A methionine on a loop of bacterial arsenate reductase lay at the center of the site chosen for a 63-residue minibinder. With a nearby proline it formed a nonpolar patch, flanked by a strand and by a helix bearing both charged and hydrophobic side chains.

The target sequence: MSKKRIMFVCIHNSARSQMCEAFVRHYASDRFEVHSSGIEAGNLNPLVVKAMEEIGISMKGQYAKSAKDYIDRGEAFDYVVTVCDESNAERCPMFPGRSERIHWGFPDPSALQGTDEQKLAGIRPIRDDIHQKVKKWLAEN

The starting binder: QRKYSLKQVERAIEWVLELLKKYPNNEKNKKKRKIFKKWLKQLLEDREILKKEKKKKKKKKKQ

Modelled complex:
Amino acid sequence: MSKKRIMFVCIHNSARSQMCEAFVRHYASDRFEVHSSGIEAGNLNPLVVKAMEEIGISMKGQYAKSAKDYIDRGEAFDYVVTVCDESNAERCPMFPGRSERIHWGFPDPSALQGTDEQKLAGIRPIRDDIHQKVKKWLAEN
Amino acid sequence: QRKYSLKQVERAIEWVLELLKKYPNNEKNKKKRKIFKKWLKQLLEDREILKKEKKKKKKKKKQ
């Protein structure tokens, strides 16, 4: 019995898609093989890691990955979820192939300004929105 | 479920065409190329659907 394969994708794979990956891995790794990637892969945001640790969810072993590498290998997914905000939807990468295509708009943590404490404060509501969206989706699927 | 835009589909077509160049037609690449050709066919179909939708919107706006 093979697991369903789910890909979360954003531009840099530094925050939103990484949080989605962590939540799915935490709640449903028995049912899903979860991945995340970006078209212009950057680095996992350390404030995102801290925000996830605050609610007891580890991102250990997670890192920014290239969508092109997955495509280059001919990998296919049952679900592809783009997690860019609506203003950047045109820039979000499309995975070729047959999959259920889902879009979840979330604010971009990289747009947050200020000190690390101020940025972390802005990340928390984004984290919480993603948390609830993932839990709801997993309950329905 | 949200559909991809015409621009996103055209970008994906470019990616798949680059893959077909990168993995030339030989026995080594036969499995990969079958996947990429299937993807290209699906993307070309998607592009035509989106182009027809865009033409319908332009006609309504002109009237």
């Amino acid at each position: 019995m093979s697991k369903k394969r789910i890909m979360f994708v954003c531009i840099h794979n530094s925050a939103r898609s990484q949080m989605c990956e962590a939540f799915v891995r935490h709640y449903a790794s028995d049912r899903f093989e979860v991945h995340s990637s970006g078209i212009e892969a950057g680095n996992l945001n350390p404030l995102v890691v801290k925000a996830m640790e605050e609610i007891g969810i580890s991102m250990k072993g997670q890192y920014a990955k290239s969508a092109k590498d997955y495509i280059d290998r001919g990998e296919a997914f049952d679900y592809v979820v783009t997690v860019c905000d609506e203003s950047n939807a045109e820039r979000c990468p499309m995975f070729p192939g047959r999959s259920e295509r889902i879009h979840w708009g979330f604010p971009d943590p990289s747009a947050l300004q200020g000190t690390d404490e101020q940025k972390l404060a802005g990340i928390r509501p984004i984290r919480d929105d993603i948390h609830q969206k993932v839990k709801k989706w997993l309950a329905e699927n | 479920q949200r559909k991809y835009s015409l621009k996103q589909v055209e970008r994906a077509i470019e990616w798949v065409l680059e893959l077909l160049k990168k993995y030339p037609n030989n026995e080594k690449n036969k499995k990969k190329r079958k996947i990429f050709k299937k993807w290209l066919k699906q993307l070309l179909e998607d592009r035509e659907i989106l182009k027809k939708e865009k033409k319908k919107k332009k006609k309504k706006k002109k009237q």

All the structures and outcomes described here were computed, and none was measured in a laboratory.

In the starting complex, that methionine, target M94, was surrounded by binder Y4, V9, A12 and L43. The binder's first helix ran on toward target K68, I71 and D72, its second helix reached P96, and its N-terminal loop rested against the strand. Each mutant was made from the best design so far and compared with it. Swapped residues always belonged to the binder, and the partners they touched to the target.

The first mutant, K22N, replaced a lysine in the first helix that formed a salt bridge with target D72. It was predicted to bind worse than the starting design and was set aside. No reliable pose emerged. Asparagine is shorter than lysine and uncharged, so the loss of the ion pair was a plausible cause.

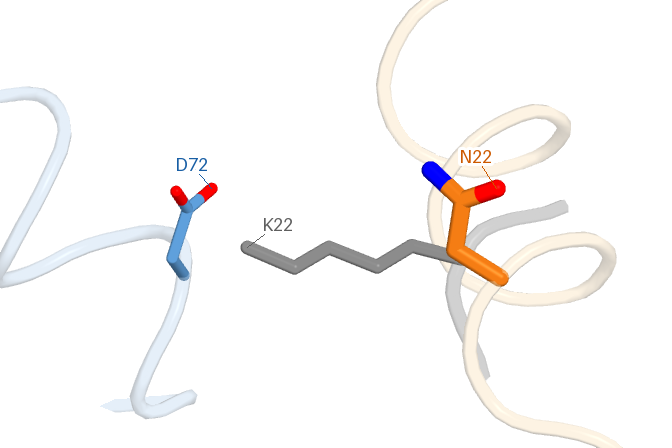
K22N beside target D72, with the old side chain in gray, the new one in orange and the target in blue. In every panel, a dashed line is a polar contact in that particular model; the text counts only contacts that most of the models share.

W39I changed a tryptophan in the second helix that lay against target I71, G74 and P96. Predicted binding was far worse, and the swap was dropped. The binder could not be placed with confidence. Isoleucine is hydrophobic too, but its compact, branched shape probably could not span the target's helix and loop as the broad indole ring had.

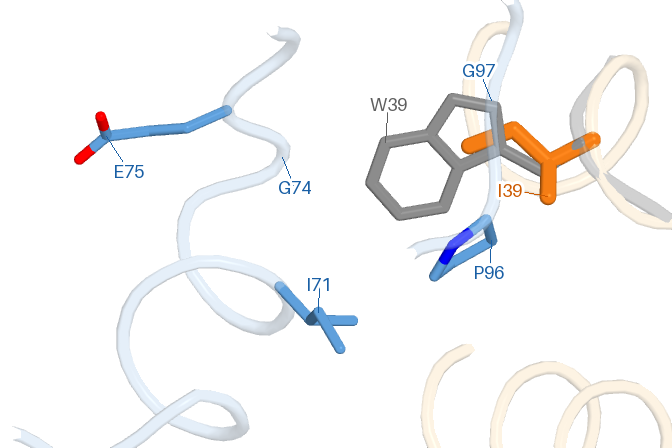
W39I laid onto the earlier design's pose, near target I71, G74 and P96.

In L19F, an aromatic ring replaced a first-helix leucine that rested on target D72. This mutant was predicted to bind far better and became the best design so far. The new phenylalanine only grazed D72, and binder K22 and Y23 lost their contacts with that aspartate, so the K22 salt bridge appeared dispensable in this setting. Elsewhere, binder K3 gained a backbone hydrogen bond to target R101 and binder Q8 a hydrogen bond to the backbone of target E90, while binder R2 came close to the like charge of R101. The larger ring may have altered how the helix sat, but the contacts did not clearly explain so large a gain.

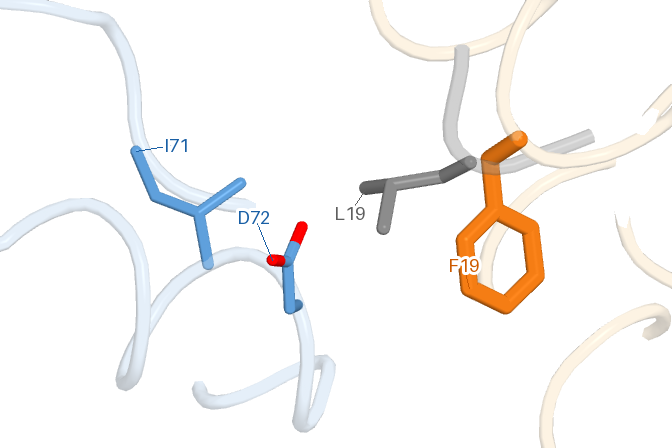
L19F with target I71 and D72.

With F19 in place, A12V/V16I/K21V altered three positions in the first helix. A12 touched target M94, whereas V16 and K21 had no steady partner in this design. The combination was predicted to bind better, and all three swaps were carried forward with L19F. V12 reached both M94 and P96, I16 brushed I71, and V21 made no lasting contact. Binder S5, Q8 and R11 gained packing against target E90, M94 and I39, respectively, while binder R2 lost its contacts with target R101, including the close approach of like charges. Fuller coverage of the nonpolar patch by valine was a reasonable explanation, though no single swap could be given the credit. In this model, binder F19 lay against the target helix, and binder K22 and Y23 again engaged D72.

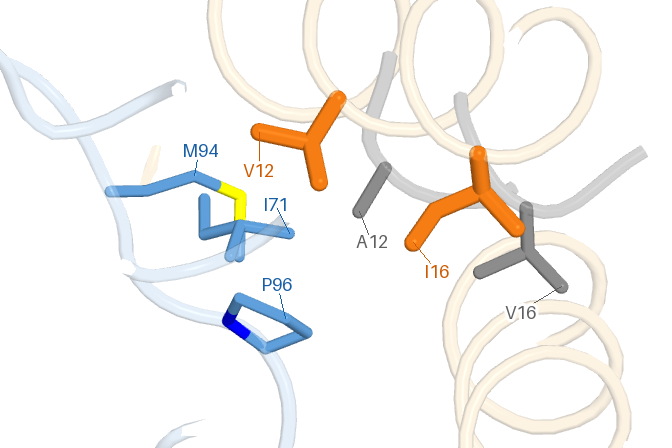
A12V and V16I with target I71, M94 and P96.

Q8M/F19W/F36P involved both helices. Q8 hydrogen-bonded to the backbone of target A89 and C92 and leaned on E90 and M94; F19 covered K68, I71 and D72; and F36 also met D72. The mutant was predicted to bind far worse and had no dependable pose. Any of the swaps could have contributed: methionine cannot reproduce glutamine's hydrogen bonds, tryptophan needs more room than phenylalanine, and proline tends to break a helix.

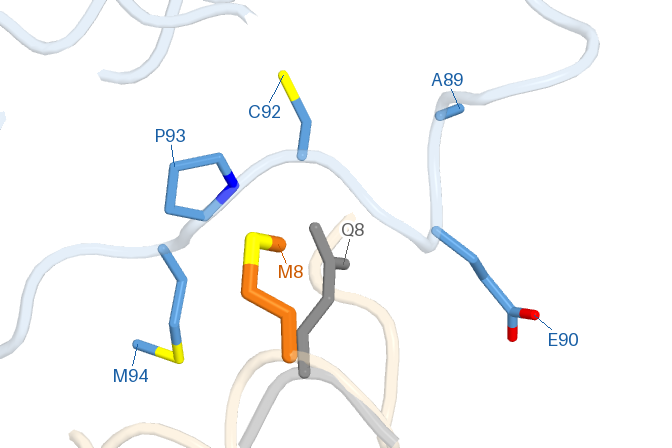
Q8M overlaid on the earlier pose, with target A89, E90, C92 and M94.

The mutant Q1H/V12W/F36M exchanged the terminal glutamine that lay along target E100 and R101, the valine on M94 and P96, and the phenylalanine beside D72. Its predicted binding fell far below that of the best design so far, and its position on the target was uncertain. A tryptophan in the space that had accommodated alanine or valine might have pushed the helix off the patch, although the other two swaps could not be excluded.

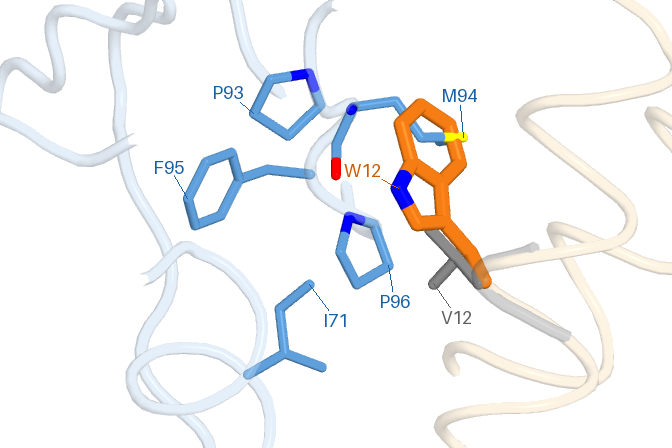
V12W set onto the earlier pose, among target I71, P93, M94, F95 and P96.

R2W/R11V/W39N removed two arginines and a tryptophan. R2 hydrogen-bonded to the backbone of target A89 and touched H103, R11 lay against target I39, and binder W39 now covered I71, G74, E75 and P96. Far worse binding was predicted, with no well-defined complex. Given the result of W39I, the small, polar asparagine was a likely contributor, and the effects of the arginine swaps remained unknown.

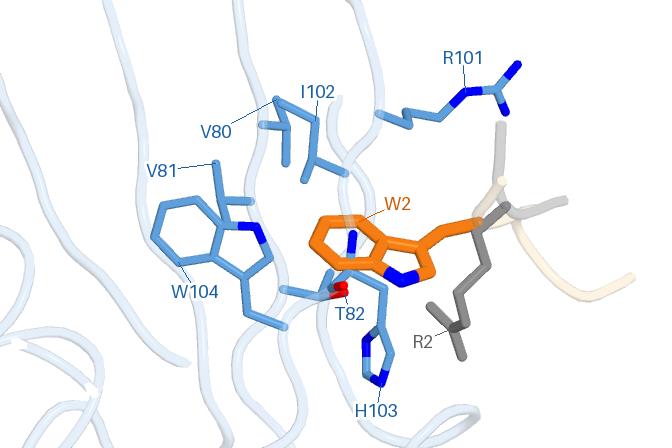
R2W superimposed on the earlier pose, near target V80, T82, R101 and H103.

W39L put leucine in place of the same tryptophan over target I71, G74, E75 and P96, with no accompanying swap. It too was predicted to bind far worse. No trustworthy contacts could be assigned. Leucine suits a helix better than isoleucine does, so their similar outcomes suggested that the missing feature was the size and flat face of the ring.

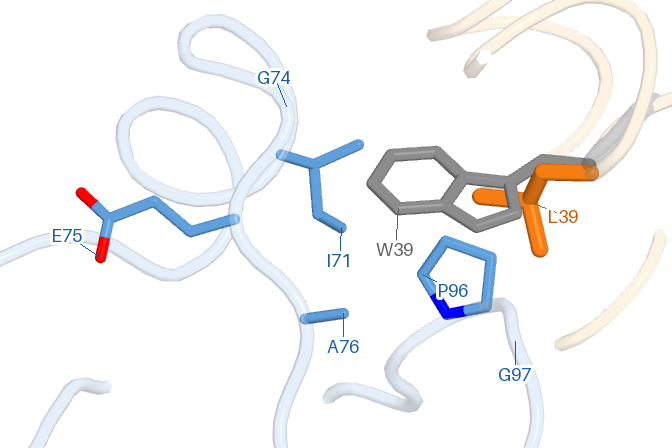
W39L laid onto the earlier pose, with target I71, G74, E75 and P96.

In S5D/W15A/I16K, the serine had touched target E90, the tryptophan had stretched across target I39, K68 and I71, and the isoleucine had just reached I71. The three together were predicted to bind far worse, and no convincing pose was found. Each carried a plausible cost. Aspartate brought a negative charge toward a glutamate, alanine gave up most of the tryptophan's surface, and lysine put a charge beside a nonpolar side chain.

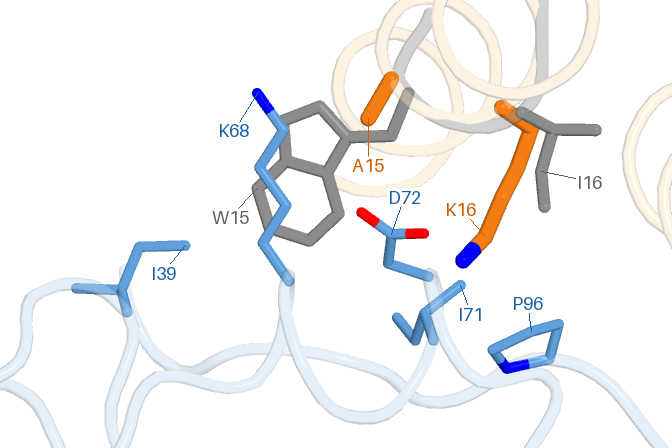
W15A and I16K overlaid on the earlier pose, near target I39, K68, I71 and P96.

W15S/I16N/E18F again changed the tryptophan on target I39, K68 and I71 and its neighbor at the edge of I71, along with a glutamate that formed a salt bridge with K68. The prediction was for far worse binding. With the complex unresolved, the cause could only be inferred: the swaps reversed the character of this stretch of helix, placing polar groups opposite nonpolar surface and an uncharged ring opposite the lysine.

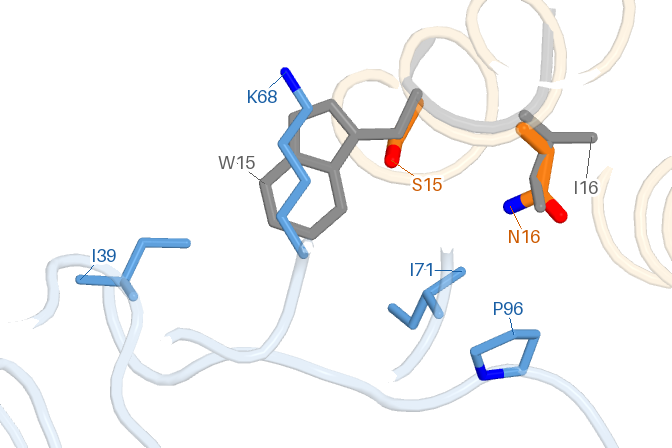
W15S and I16N placed on the earlier pose, with target I39, K68, I71 and P96.

Q1N/R2M/E14K centered on the N-terminal loop, where Q1 met target E100 and R101 and R2 met A89 and H103. E14, in the first helix, had no steady target contact. This mutant was predicted to bind far worse and could not be positioned reliably, even though the residues on the nonpolar patch were unchanged. The loss of arginine's charge and hydrogen bonding may have mattered, as may the shorter first residue or the charge reversal on the helix.

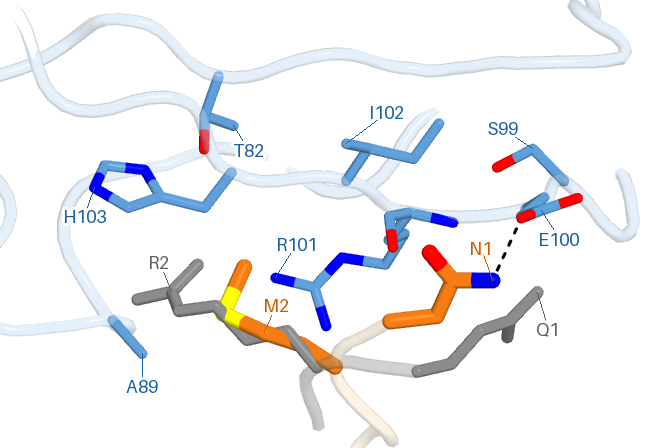
R2M and Q1N with target A89, E100, R101 and H103.

Another mutant, R11L/I16E/Y23L, replaced the arginine on target I39, the isoleucine near I71, and a loop tyrosine that both lay against D72 and hydrogen-bonded to it. Binding was computed to be far worse, with no clear pose. Leucine could not supply the tyrosine's hydroxyl, and glutamate probably suited the surroundings of I71 poorly. Lysine, asparagine and glutamate at binder position 16 had all appeared in poor mutants, but always alongside other swaps.

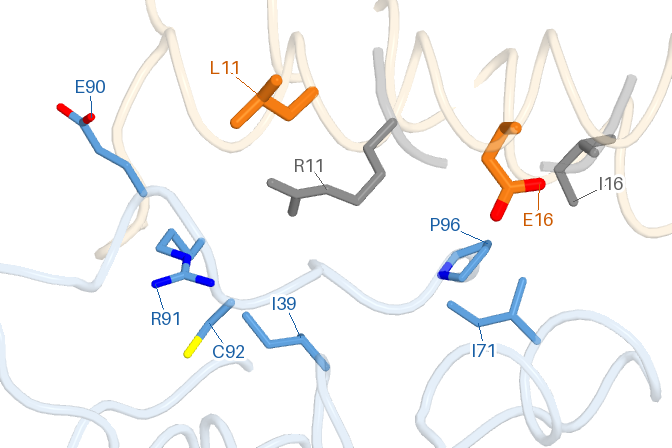
R11L and I16E with target I39, I71, E90 and P96.

F19Y added a single hydroxyl to the ring that covered target K68, I71 and D72. That was enough for the mutant to be predicted to bind far worse. The tyrosine retained only a glancing contact with D72. Its hydroxyl may have lacked room, or been costly to remove from water, so that the ring could no longer settle against the target helix as phenylalanine had.

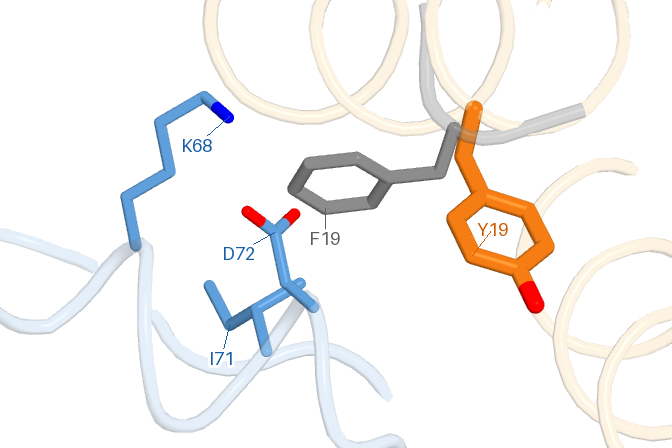
F19Y with target K68, I71 and D72.

With W39S, serine took the place of the tryptophan spanning target I71, G74, E75 and P96. Predicted binding was again far worse, and the model gave no credible arrangement. Serine offers almost no nonpolar surface, and the result fitted the inference from isoleucine and leucine that this position needed a broad side chain.

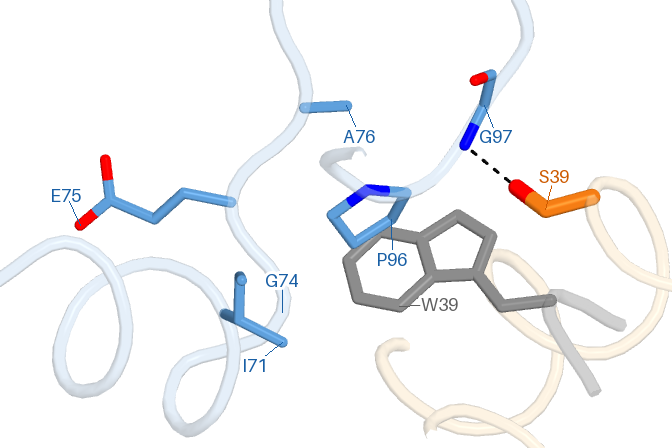
W39S with target I71, G74, E75 and P96.

R11E/F19E/F36Y altered the arginine against target I39 and the two phenylalanines at D72, of which F19 also touched K68 and I71. The mutant was predicted to bind far worse, and its contacts could not be established. Glutamate at position 19 removed the ring and brought a like charge toward D72, which offered a likely explanation. The charge reversal at 11 and the added hydroxyl at 36 may also have played a part.

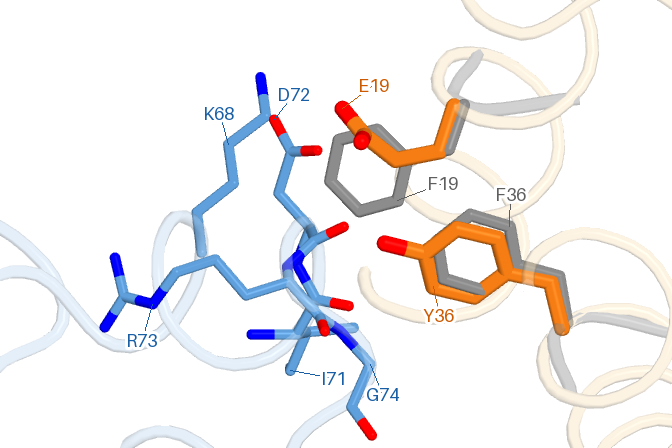
F19E and F36Y superimposed on the earlier pose, near target K68, I71, D72 and R73.

Q8F/I35H/Q42Y exchanged the glutamine that hydrogen-bonded to the backbone of target A89 and C92, together with two peripheral residues of the second helix. I35 only skimmed G74, and Q42 lightly touched G97 and R98. The result was far worse predicted binding and no secure pose. Like methionine before it, phenylalanine at position 8 could not donate side-chain hydrogen bonds to the target loop, although neither mutant isolated that loss.

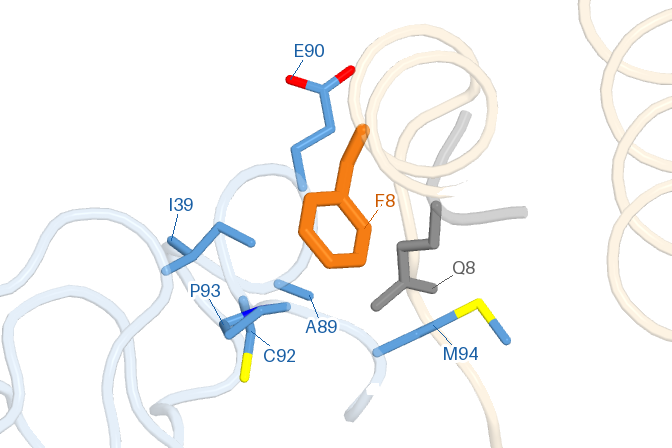
Q8F with target A89, E90, C92 and M94.

The swaps in Q1N/Y23N/W39V were spread across the interface, at the glutamine on target E100 and R101, the tyrosine bonded to D72, and the tryptophan between I71 and P96. This combination was predicted to bind far worse, leaving the binder's placement in doubt. The single swaps at position 39 suggested that valine was too small there, and any further cost of the two asparagines could not be separated.

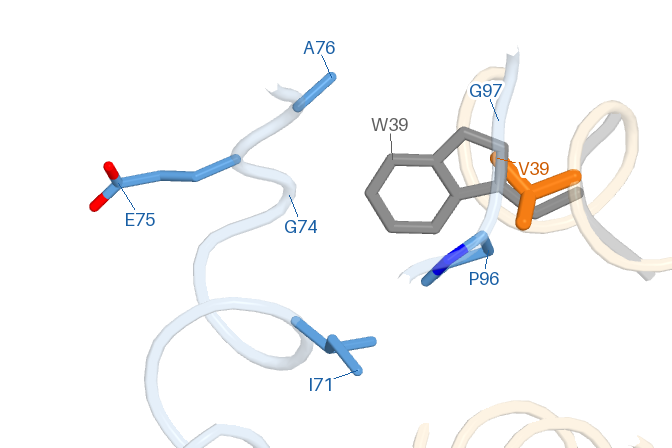
W39V laid onto the earlier pose, with target I71, G74, E75 and P96.

R2K substituted lysine for the arginine that hydrogen-bonded to the backbone of target A89 and rested against A89 and H103. It was predicted to bind about equally well, and the best design so far kept its arginine. The lysine formed a salt bridge with target E86 and a backbone hydrogen bond to R101. The loop seemed able to trade one set of polar contacts for another when a long, positively charged side chain was retained.

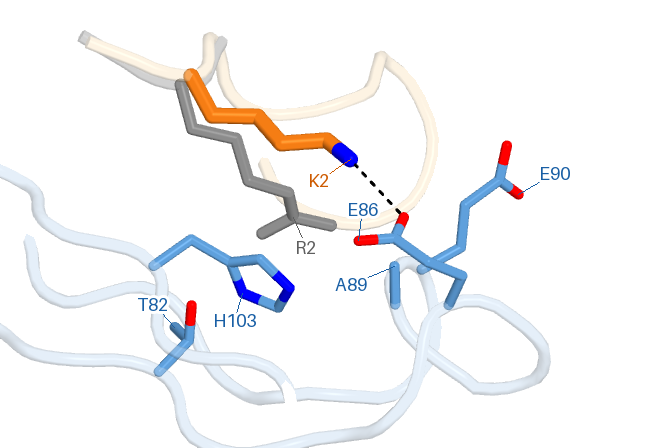
R2K with target E86, A89, E90 and H103.

V12I added one carbon to the valine seated on target M94 and P96. The mutant was predicted to bind far worse and yielded no reliable pose. Alanine and valine had both been accommodated here, whereas isoleucine and the combination containing tryptophan had not, which pointed to a tight limit on space.

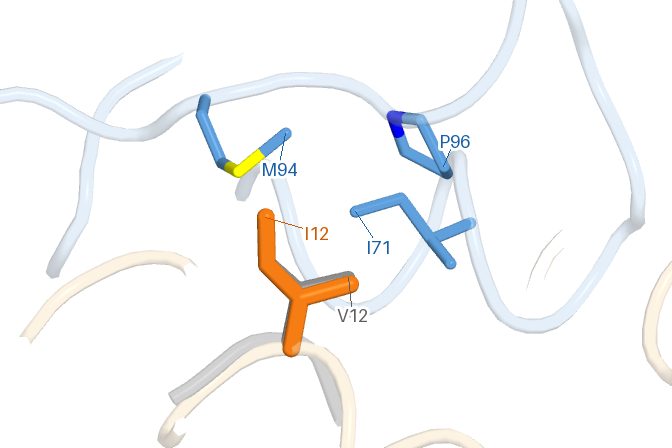
V12I overlaid on the earlier pose, with target I71, M94 and P96.

The best design overall was therefore A12V/V16I/L19F/K21V. It had a confidently modelled interface and was predicted to bind far better than the starting binder.

Its sequence: QRKYSLKQVERVIEWILEFLVKYPNNEKNKKKRKIFKKWLKQLLEDREILKKEKKKKKKKKKQ

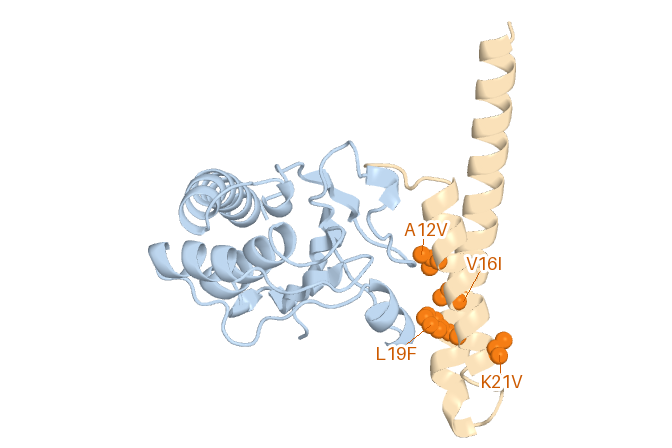
The whole final complex, with the target in pale blue, the binder in pale orange and the side chains changed by A12V/V16I/L19F/K21V as orange spheres.

Taken together, the predictions favored a binder that fitted closely around target M94 and P96 and laid aromatic rings along K68, I71 and D72. The firmest evidence came from single swaps in the binder. Position 39 favored tryptophan over isoleucine, leucine or serine, and position 19 favored phenylalanine over leucine or tyrosine. Position 12 suited a small nonpolar side chain, with valine present in the best design and isoleucine apparently too large. At the polar rim, lysine was preferred to asparagine at position 22, opposite target D72, while position 2 accepted either arginine or lysine.

Support for binder Q8 as a hydrogen-bond donor to the target loop, W15 and I16 as nonpolar cover near target I71, and E18 and Y23 as partners for target K68 and D72 was less direct, since those positions changed only in combination. The same caution applied to avoiding proline in the second helix or a negative charge facing D72. What the predictions most clearly disfavored was shrinking the binder's side chain at 39, adding a hydroxyl to the ring at 19, or going beyond the bulk of valine at 12.